Scientist: A methionine on one helix sits in the middle of our site on the target, a CdiI immunity protein domain-containing protein from Acinetobacter. The binder is a nanobody.

The target sequence is: MQDWEYEVADPSRIDEFMHVYLSNELNDDEKFALMETLLQSFEESSKILGSDQQWMAILQILQDNLDIHATTICYWACGNSAYNLCWRITPYLRKIKLRNHLKITQ

The starting nanobody is: QVQLVESGGALVQPGGSLRLSCAASGFTISDAFMRWYRQAPGKEREWVAGMFDLFNVISYEDSVKGRFTISRDDARNTVYLQMNSLKPEDTAVYYCNVVYRREYWGQGTQVTVSS

Folding the sequences together gives this model.
Amino acid sequence: MQDWEYEVADPSRIDEFMHVYLSNELNDDEKFALMETLLQSFEESSKILGSDQQWMAILQILQDNLDIHATTICYWACGNSAYNLCWRITPYLRKIKLRNHLKITQ
Amino acid sequence: QVQLVESGGALVQPGGSLRLSCAASGFTISDAFMRWYRQAPGKEREWVAGMFDLFNVISYEDSVKGRFTISRDDARNTVYLQMNSLKPEDTAVYYCNVVYRREYWGQGTQVTVSS
């Protein structure tokens, strides 16, 4: 990926971002960056996450690629803060964090 | 070495039933978000159903709710799509799909609903 054109979150481009991520053309650093864009895009979206099939695919990707995404997962899991101080996606990321025993980091 | 092999597609009359199978290898299906898609001639591939045990999710596209049921057999590492009350608009190639580090598709199985 020569030009980094996927650094800006955009809920209308989630399908495009997913296709790029799954293309097998990205290295680990590019996957890390695009996942941050994807998570921010879902956070900003009006999607009902609990029934969204693309969101479930993202959760699978995160679960399968902890070596790349652990820091990102811990960030969005929002520490031990009450959910009303955190993000819409926090409950999902916290479940992945806790299931995989990821450390709480600052 | 992830592979998905669909089977069970057939010609069936409207109102009939059919069960599709997706035999998976290279991963354990209970650890994965498993999906069925379909593609009718001249149309884009569309999502039909999904199952993700980790998040206790089973979901369906609106037009198949109540008629189609996704299920799995962990001992055979196989996902099923039970299709009841079939309609001509259900005619399509049906694909099994998983994202396991990357996206994998089966080769598809043809379902034709015709009188």

How do the two meet?

Colleague: Every structure and outcome here is computed, and none is measured. Numbering runs sequentially along each chain, without an antibody scheme. That methionine is target M56, covered by binder F33 from CDR1 and F52 and V57 from CDR2. Binder R35, Y37 and W47 gather around target Q53, while CDR3 reaches target I61 and D64.

Scientist: What happens with G to F at position 50, in CDR2, together with R to K at position 102, in CDR3?

Colleague: This mutant is predicted to stabilize the complex, and it becomes the parent sequence, the one we build on. The glycine has no steady contact, whereas the new ring lies against target S51, Q53 and M56. Binder R102 only grazes target L22 and N24, and lysine grazes just N24. The added packing looks the likelier cause, though this pair alone cannot show that.

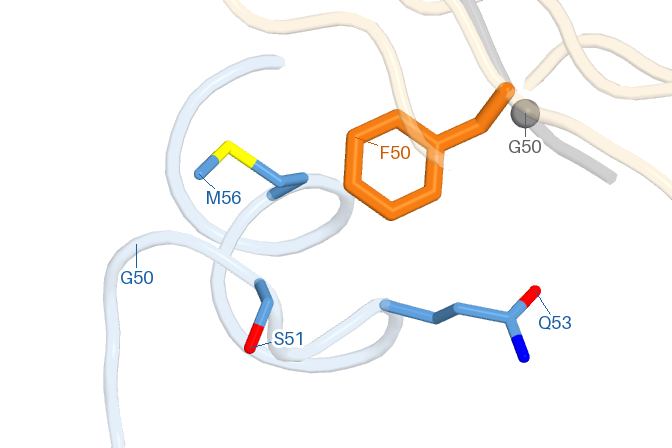
G to F at binder position 50 beside target S51, Q53 and M56, with the old residue gray, the new one orange and the target's residues blue. Throughout, dashed lines are the polar contacts of just the one model drawn; the discussion ignores those that don't recur across predictions.

Scientist: And F to Y at position 55, in CDR2?

Colleague: That is predicted to destabilize the complex, so F55 stays. Phenylalanine nestles among target L59, Y92, K95 and I96. Tyrosine adds a hydrogen bond to the Y92 backbone but loses I96. Perhaps the bond does not repay the cost of fitting a hydroxyl into a largely nonpolar patch.

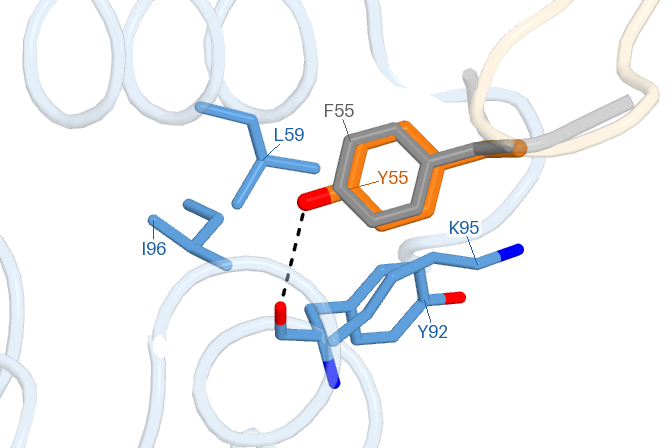
F to Y at position 55, with target L59, Y92, K95 and I96.

Scientist: What about Y to I at position 100, in CDR3?

Colleague: Predicted stability is about the same, and the parent sequence stands. Tyrosine rests against target D64, which isoleucine hardly reaches, so that contact seems to be worth little.

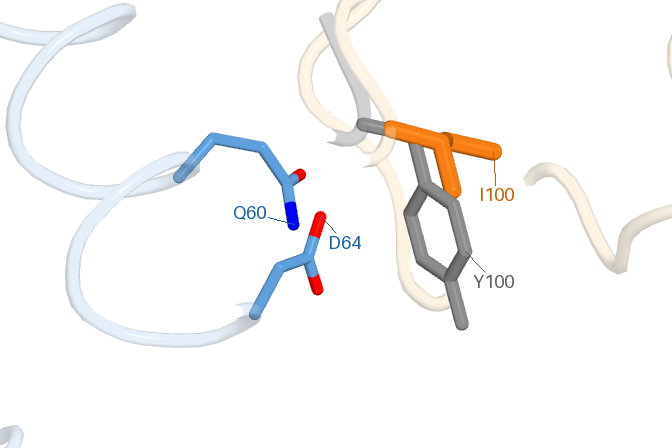
Y to I at position 100, near target Q60 and D64.

Scientist: And Y to G at position 100?

Colleague: Again the complex is predicted to be about as stable, and Y100 is kept. Glycine only brushes target I61, D64 and N65, while binder R35 gains packing against target Q53, and binder K102 against target N24. Since the whole side chain can go, it probably carries little of the interface.

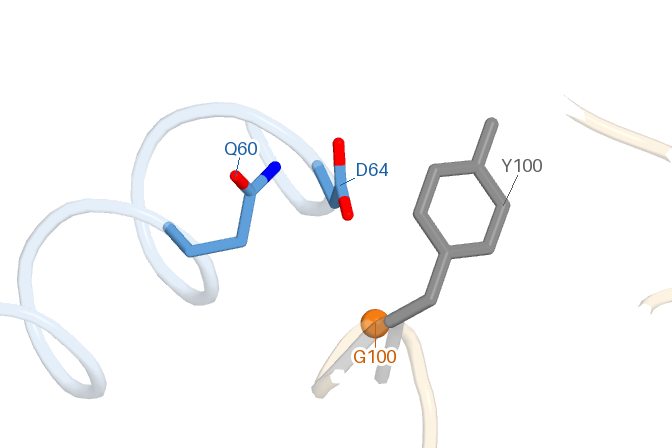
Y to G at position 100, near target Q60 and D64.

Scientist: In CDR1, how about D to S at position 31 with F to S at position 33?

Colleague: The pair is predicted to destabilize the complex greatly and is dropped. In the parent sequence, D31 forms a salt bridge with target R99. Binder F33 covers target Q53, M56, A57 and Q60, and its backbone hydrogen-bonds to Q60. The mutant cannot be placed reliably on the target. Serine offers neither the charge nor the nonpolar bulk, and either loss could matter.

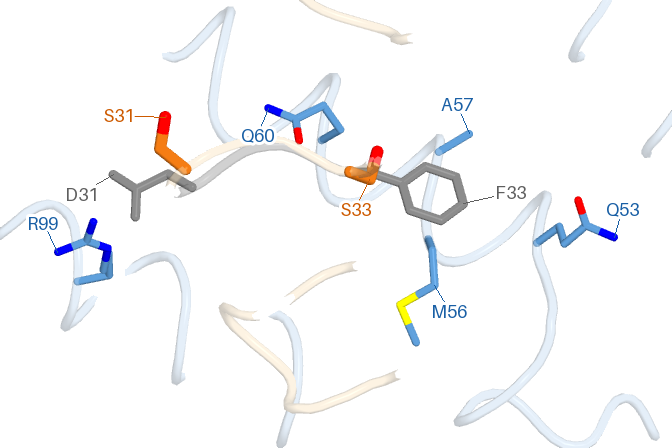
D to S at position 31 and F to S at position 33, with target Q53, M56, A57, Q60 and R99.

Scientist: What of F to Q at position 33 with L to Q at position 54, in CDR2?

Colleague: A large destabilization is predicted, so neither is kept. Binder L54 normally leans on target R99 and hydrogen-bonds through its backbone to target K95. The mutant's placement is too uncertain to read new contacts. Polar amides may be poor substitutes for the nonpolar packing of F33 and L54, but the blame cannot be divided.

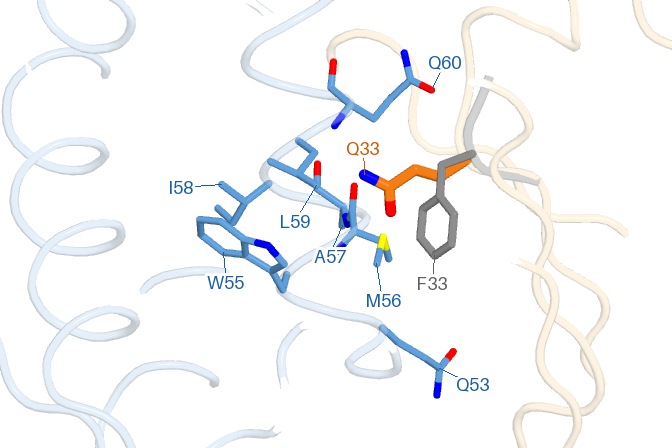
F to Q at position 33, laid onto the parent's pose near target Q53, M56, A57 and Q60.

Scientist: Suppose we make A to K at position 32, in CDR1, and F to G at position 50?

Colleague: Together they leave predicted stability about level, and the parent sequence stays. Removing the ring gives up target S51, Q53 and M56, while lysine settles against target Q60, which alanine only skims. A gain may be offsetting a loss, or both effects may be small.

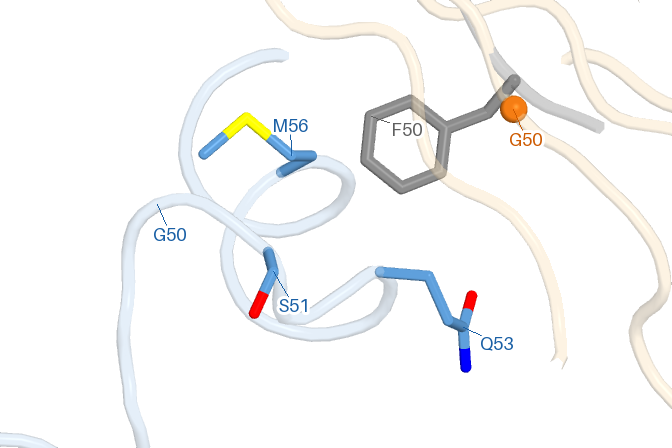
F to G at binder position 50, with target S51, Q53 and M56.

Scientist: What does F to Y at position 52 do in CDR2?

Colleague: It is predicted neither to stabilize nor to destabilize the complex, so F52 remains. Both rings contact target M56 and Q60. Tyrosine trades packing against target L59 for a hydrogen bond to target Q63, apparently an even exchange.

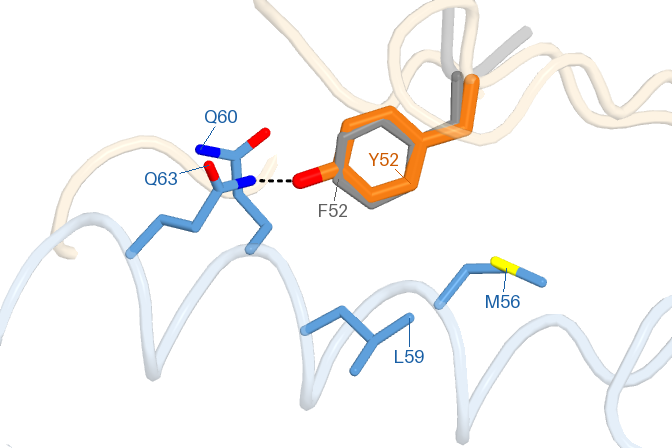
F to Y at position 52, with target M56, L59, Q60 and Q63.

Scientist: And F to D at position 33 with L to A at position 54?

Colleague: This mutant is predicted to destabilize the complex severely and is discarded. No dependable binding arrangement emerges. Aspartate would put a charge where the ring covers target M56 and A57, and burying an unpaired charge is costly. Alanine would offer less surface to target R99. Either mutation could be responsible.

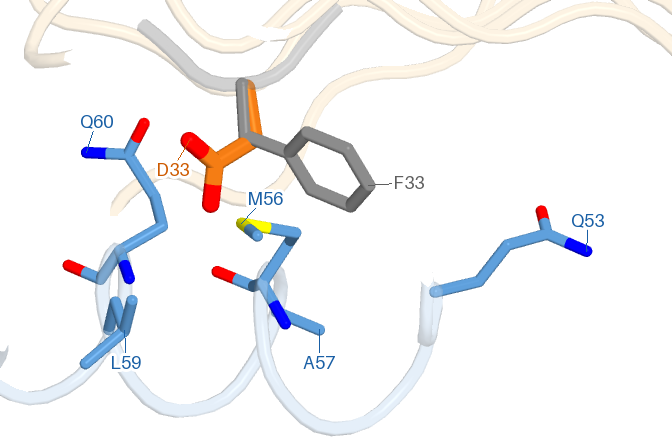
F to D at position 33, laid onto the parent's pose near target Q53, M56, A57 and Q60.

Scientist: What about K to R at position 102 alone?

Colleague: The prediction is essentially unchanged, and K102 stays. Either side chain makes only glancing contact with target N24. This mutant differs from the start only by F50, which suggests that the ring supplies the earlier gain.

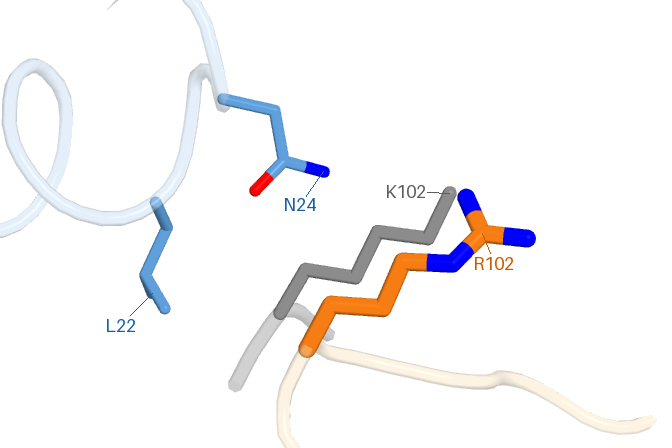
K to R at position 102, near target L22 and N24.

Scientist: And F to L at position 33?

Colleague: Leucine is predicted to stabilize the complex greatly, and this becomes the parent sequence. It lets go of target Q53 but keeps M56, A57 and Q60, including the hydrogen bond from its own backbone. Elsewhere, binder D31 swaps its salt bridge with target R99 for a backbone hydrogen bond to target Q60. Binder L54 gains target Q63 and binder S59 gains target S51, while binder V99 and Y100 lose their packing against target I61 and D64. A smaller nonpolar side chain may let the surfaces seat better, though the contacts alone do not explain so large a gain.

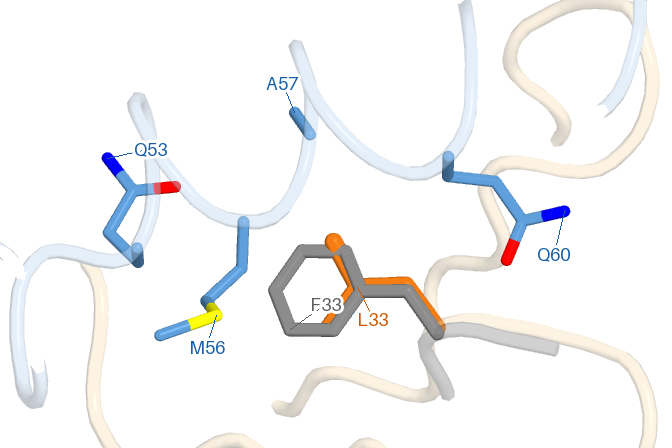
F to L at position 33, with target Q53, M56, A57 and Q60.

Scientist: How does L to N at position 54 fare with F to Y at position 55?

Colleague: The prediction is a strongly destabilized complex, so both are rejected. In the parent sequence, L54 meets target Q63, K95 and R99, and F55 sits among target L59, Y92, K95 and I96. The mutant has no trustworthy placement. Tyrosine is already unfavorable alone in an earlier parent, and polar asparagine may add to the damage.

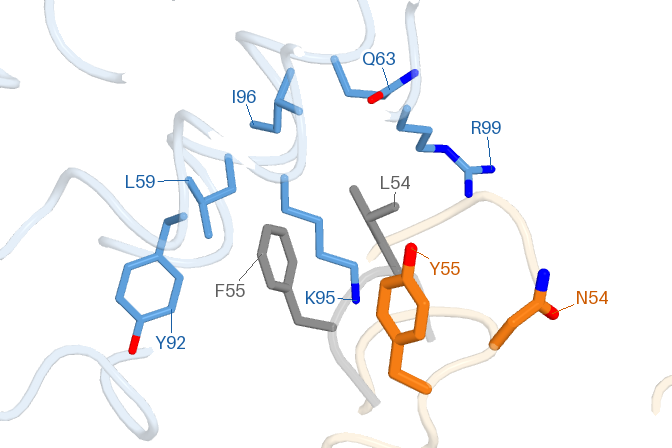
L to N at position 54 and F to Y at position 55, laid onto the parent's pose near target L59, Q63, Y92, K95, I96 and R99.

Scientist: What about A to R at position 32 with V to I at position 99, in CDR3?

Colleague: These are predicted to stabilize the complex, and both enter the parent sequence. Where alanine skims target Q60, arginine lies along it and forms a salt bridge with target D64. Valine contacts target Q60, and isoleucine, a carbon larger, also reaches A57 and I61. Binder D31 regains its salt bridge with target R99 and loses its bond to Q60. Both charge pairing and fuller packing could contribute.

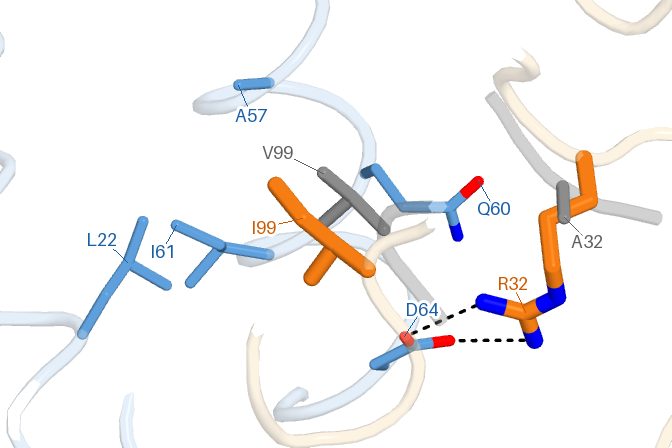
A to R at position 32 and V to I at position 99, with target A57, Q60, I61 and D64.

Scientist: And I to F at position 99?

Colleague: Phenylalanine is predicted to destabilize the complex, so I99 stays. The ring keeps target A57, Q60 and I61 and adds L22, so the contacts do not explain the decline. Touching more residues need not mean fitting better.

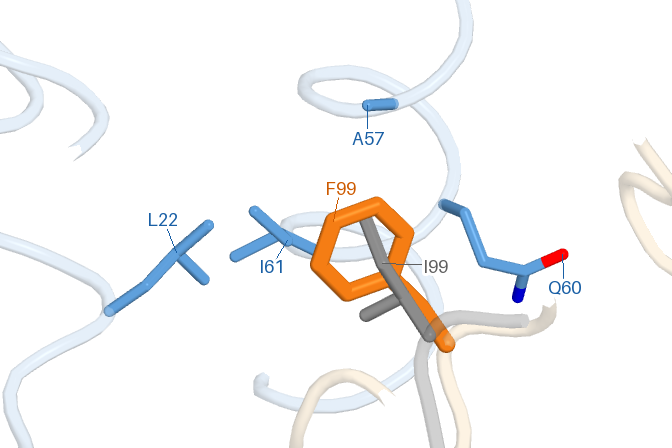
I to F at position 99, with target L22, A57, Q60 and I61.

Scientist: What happens with R to I at position 35, in CDR1, plus I to Y at position 99?

Colleague: Predicted stability holds about steady, and neither is adopted. Binder R35 hydrogen-bonds to the side chain and backbone of target Q53. Isoleucine merely rests against it, and binder Y37 loses its bond to Q53 too. Tyrosine at position 99 leaves target A57, contacts L22, Q60, I61 and D64, and hydrogen-bonds to N65. That may compensate for the losses around Q53.

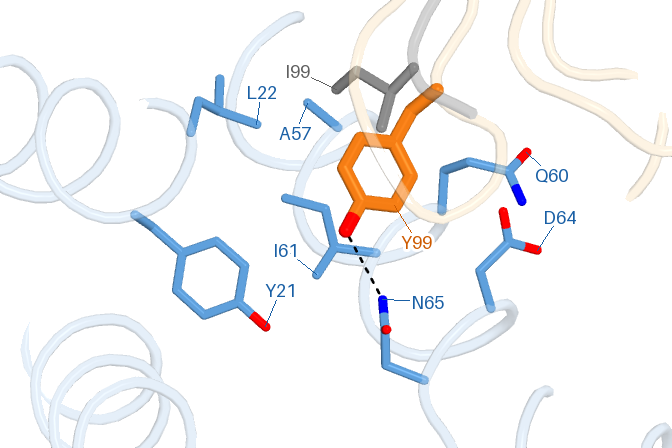
I to Y at position 99, with target L22, Q60, I61, D64 and N65.

Scientist: How about E to M at position 103, in CDR3?

Colleague: It makes no clear difference to predicted stability, and E103 remains. Glutamate lies against target L22, while methionine scarcely meets it, so the more hydrophobic side chain finds no extra packing.

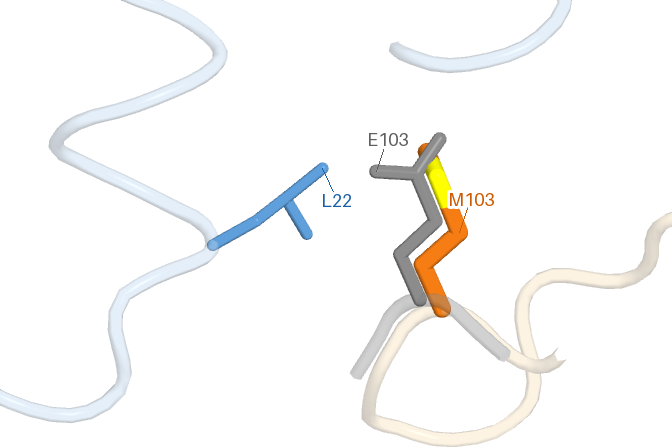
E to M at position 103, beside target L22.

Scientist: And L to N at position 54 with I to R at position 99?

Colleague: That combination is predicted to destabilize the complex sharply and is set aside. Its position on the target is unresolved. Arginine would bring a charge to where binder I99 meets the nonpolar target A57 and I61, and asparagine could weaken the packing of binder L54 against target R99. Neither mutation appears alone, so both explanations are tentative.

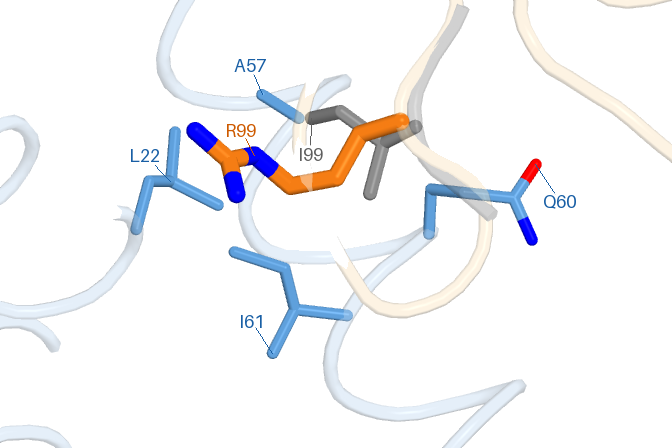
I to R at binder position 99, laid onto the parent's pose near target L22, A57, Q60 and I61.

Scientist: What about K to S at position 102 with E to L at position 103?

Colleague: The complex is predicted to be about as stable as before, and the parent sequence is retained. Serine hydrogen-bonds to target N24, which lysine only grazes, and leucine takes over glutamate's contact with target L22. This edge of the site seems tolerant of varied chemistry.

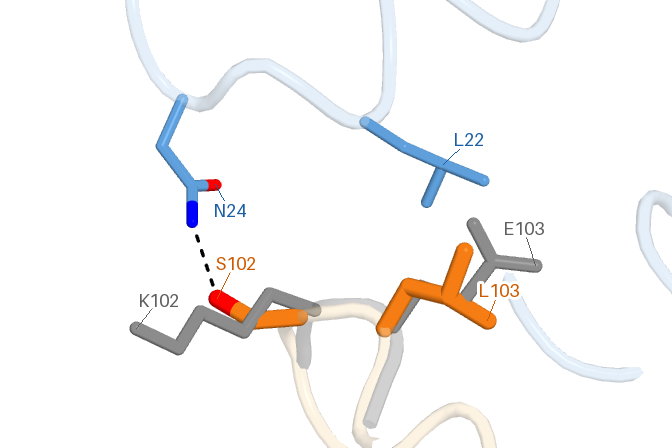
K to S at position 102 and E to L at position 103, with target L22 and N24.

Scientist: Which design comes out best overall?

Colleague: The one carrying R32, L33, F50, I99 and K102. It is predicted to form a far more stable complex than the start, with a confidently modelled interface.

Its sequence is: QVQLVESGGALVQPGGSLRLSCAASGFTISDRLMRWYRQAPGKEREWVAFMFDLFNVISYEDSVKGRFTISRDDARNTVYLQMNSLKPEDTAVYYCNVIYRKEYWGQGTQVTVSS

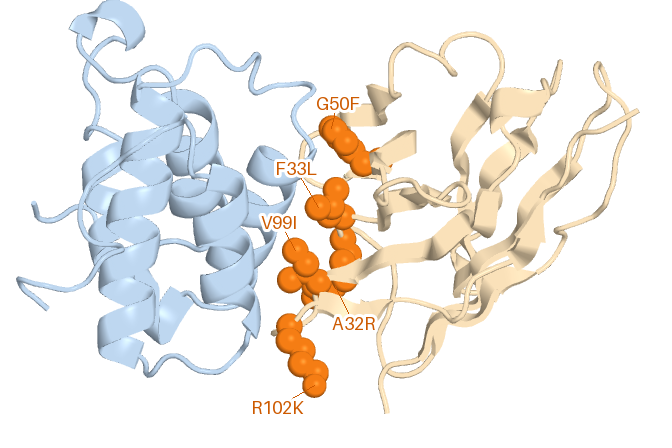
The whole final complex, with the target pale blue, the binder pale orange and the side chains that differ from the start as orange spheres.

Scientist: So what does this target want from a binder?

Colleague: The predictions favor well-fitted nonpolar side chains over target M56, A57, L59 and I61. The clearest preference is leucine over phenylalanine at binder position 33. Phenylalanine suits positions 50 and 55, either phenylalanine or tyrosine serves at 52, and isoleucine does better than phenylalanine at 99.

Around that core, the best model pairs binder D31 with target R99 and binder R32 with target D64, while binder R35 and Y37 hydrogen-bond to target Q53, though no mutant isolates the worth of these polar contacts. Binder positions 100, 102 and 103 accept changes with little predicted effect.

The predictions argue against tyrosine at position 55 and against polar or very small replacements at 33 and 54, with the caution that those replacements appear only in double mutants. They also give little reason to chase an extra hydrogen bond at the expense of nonpolar packing.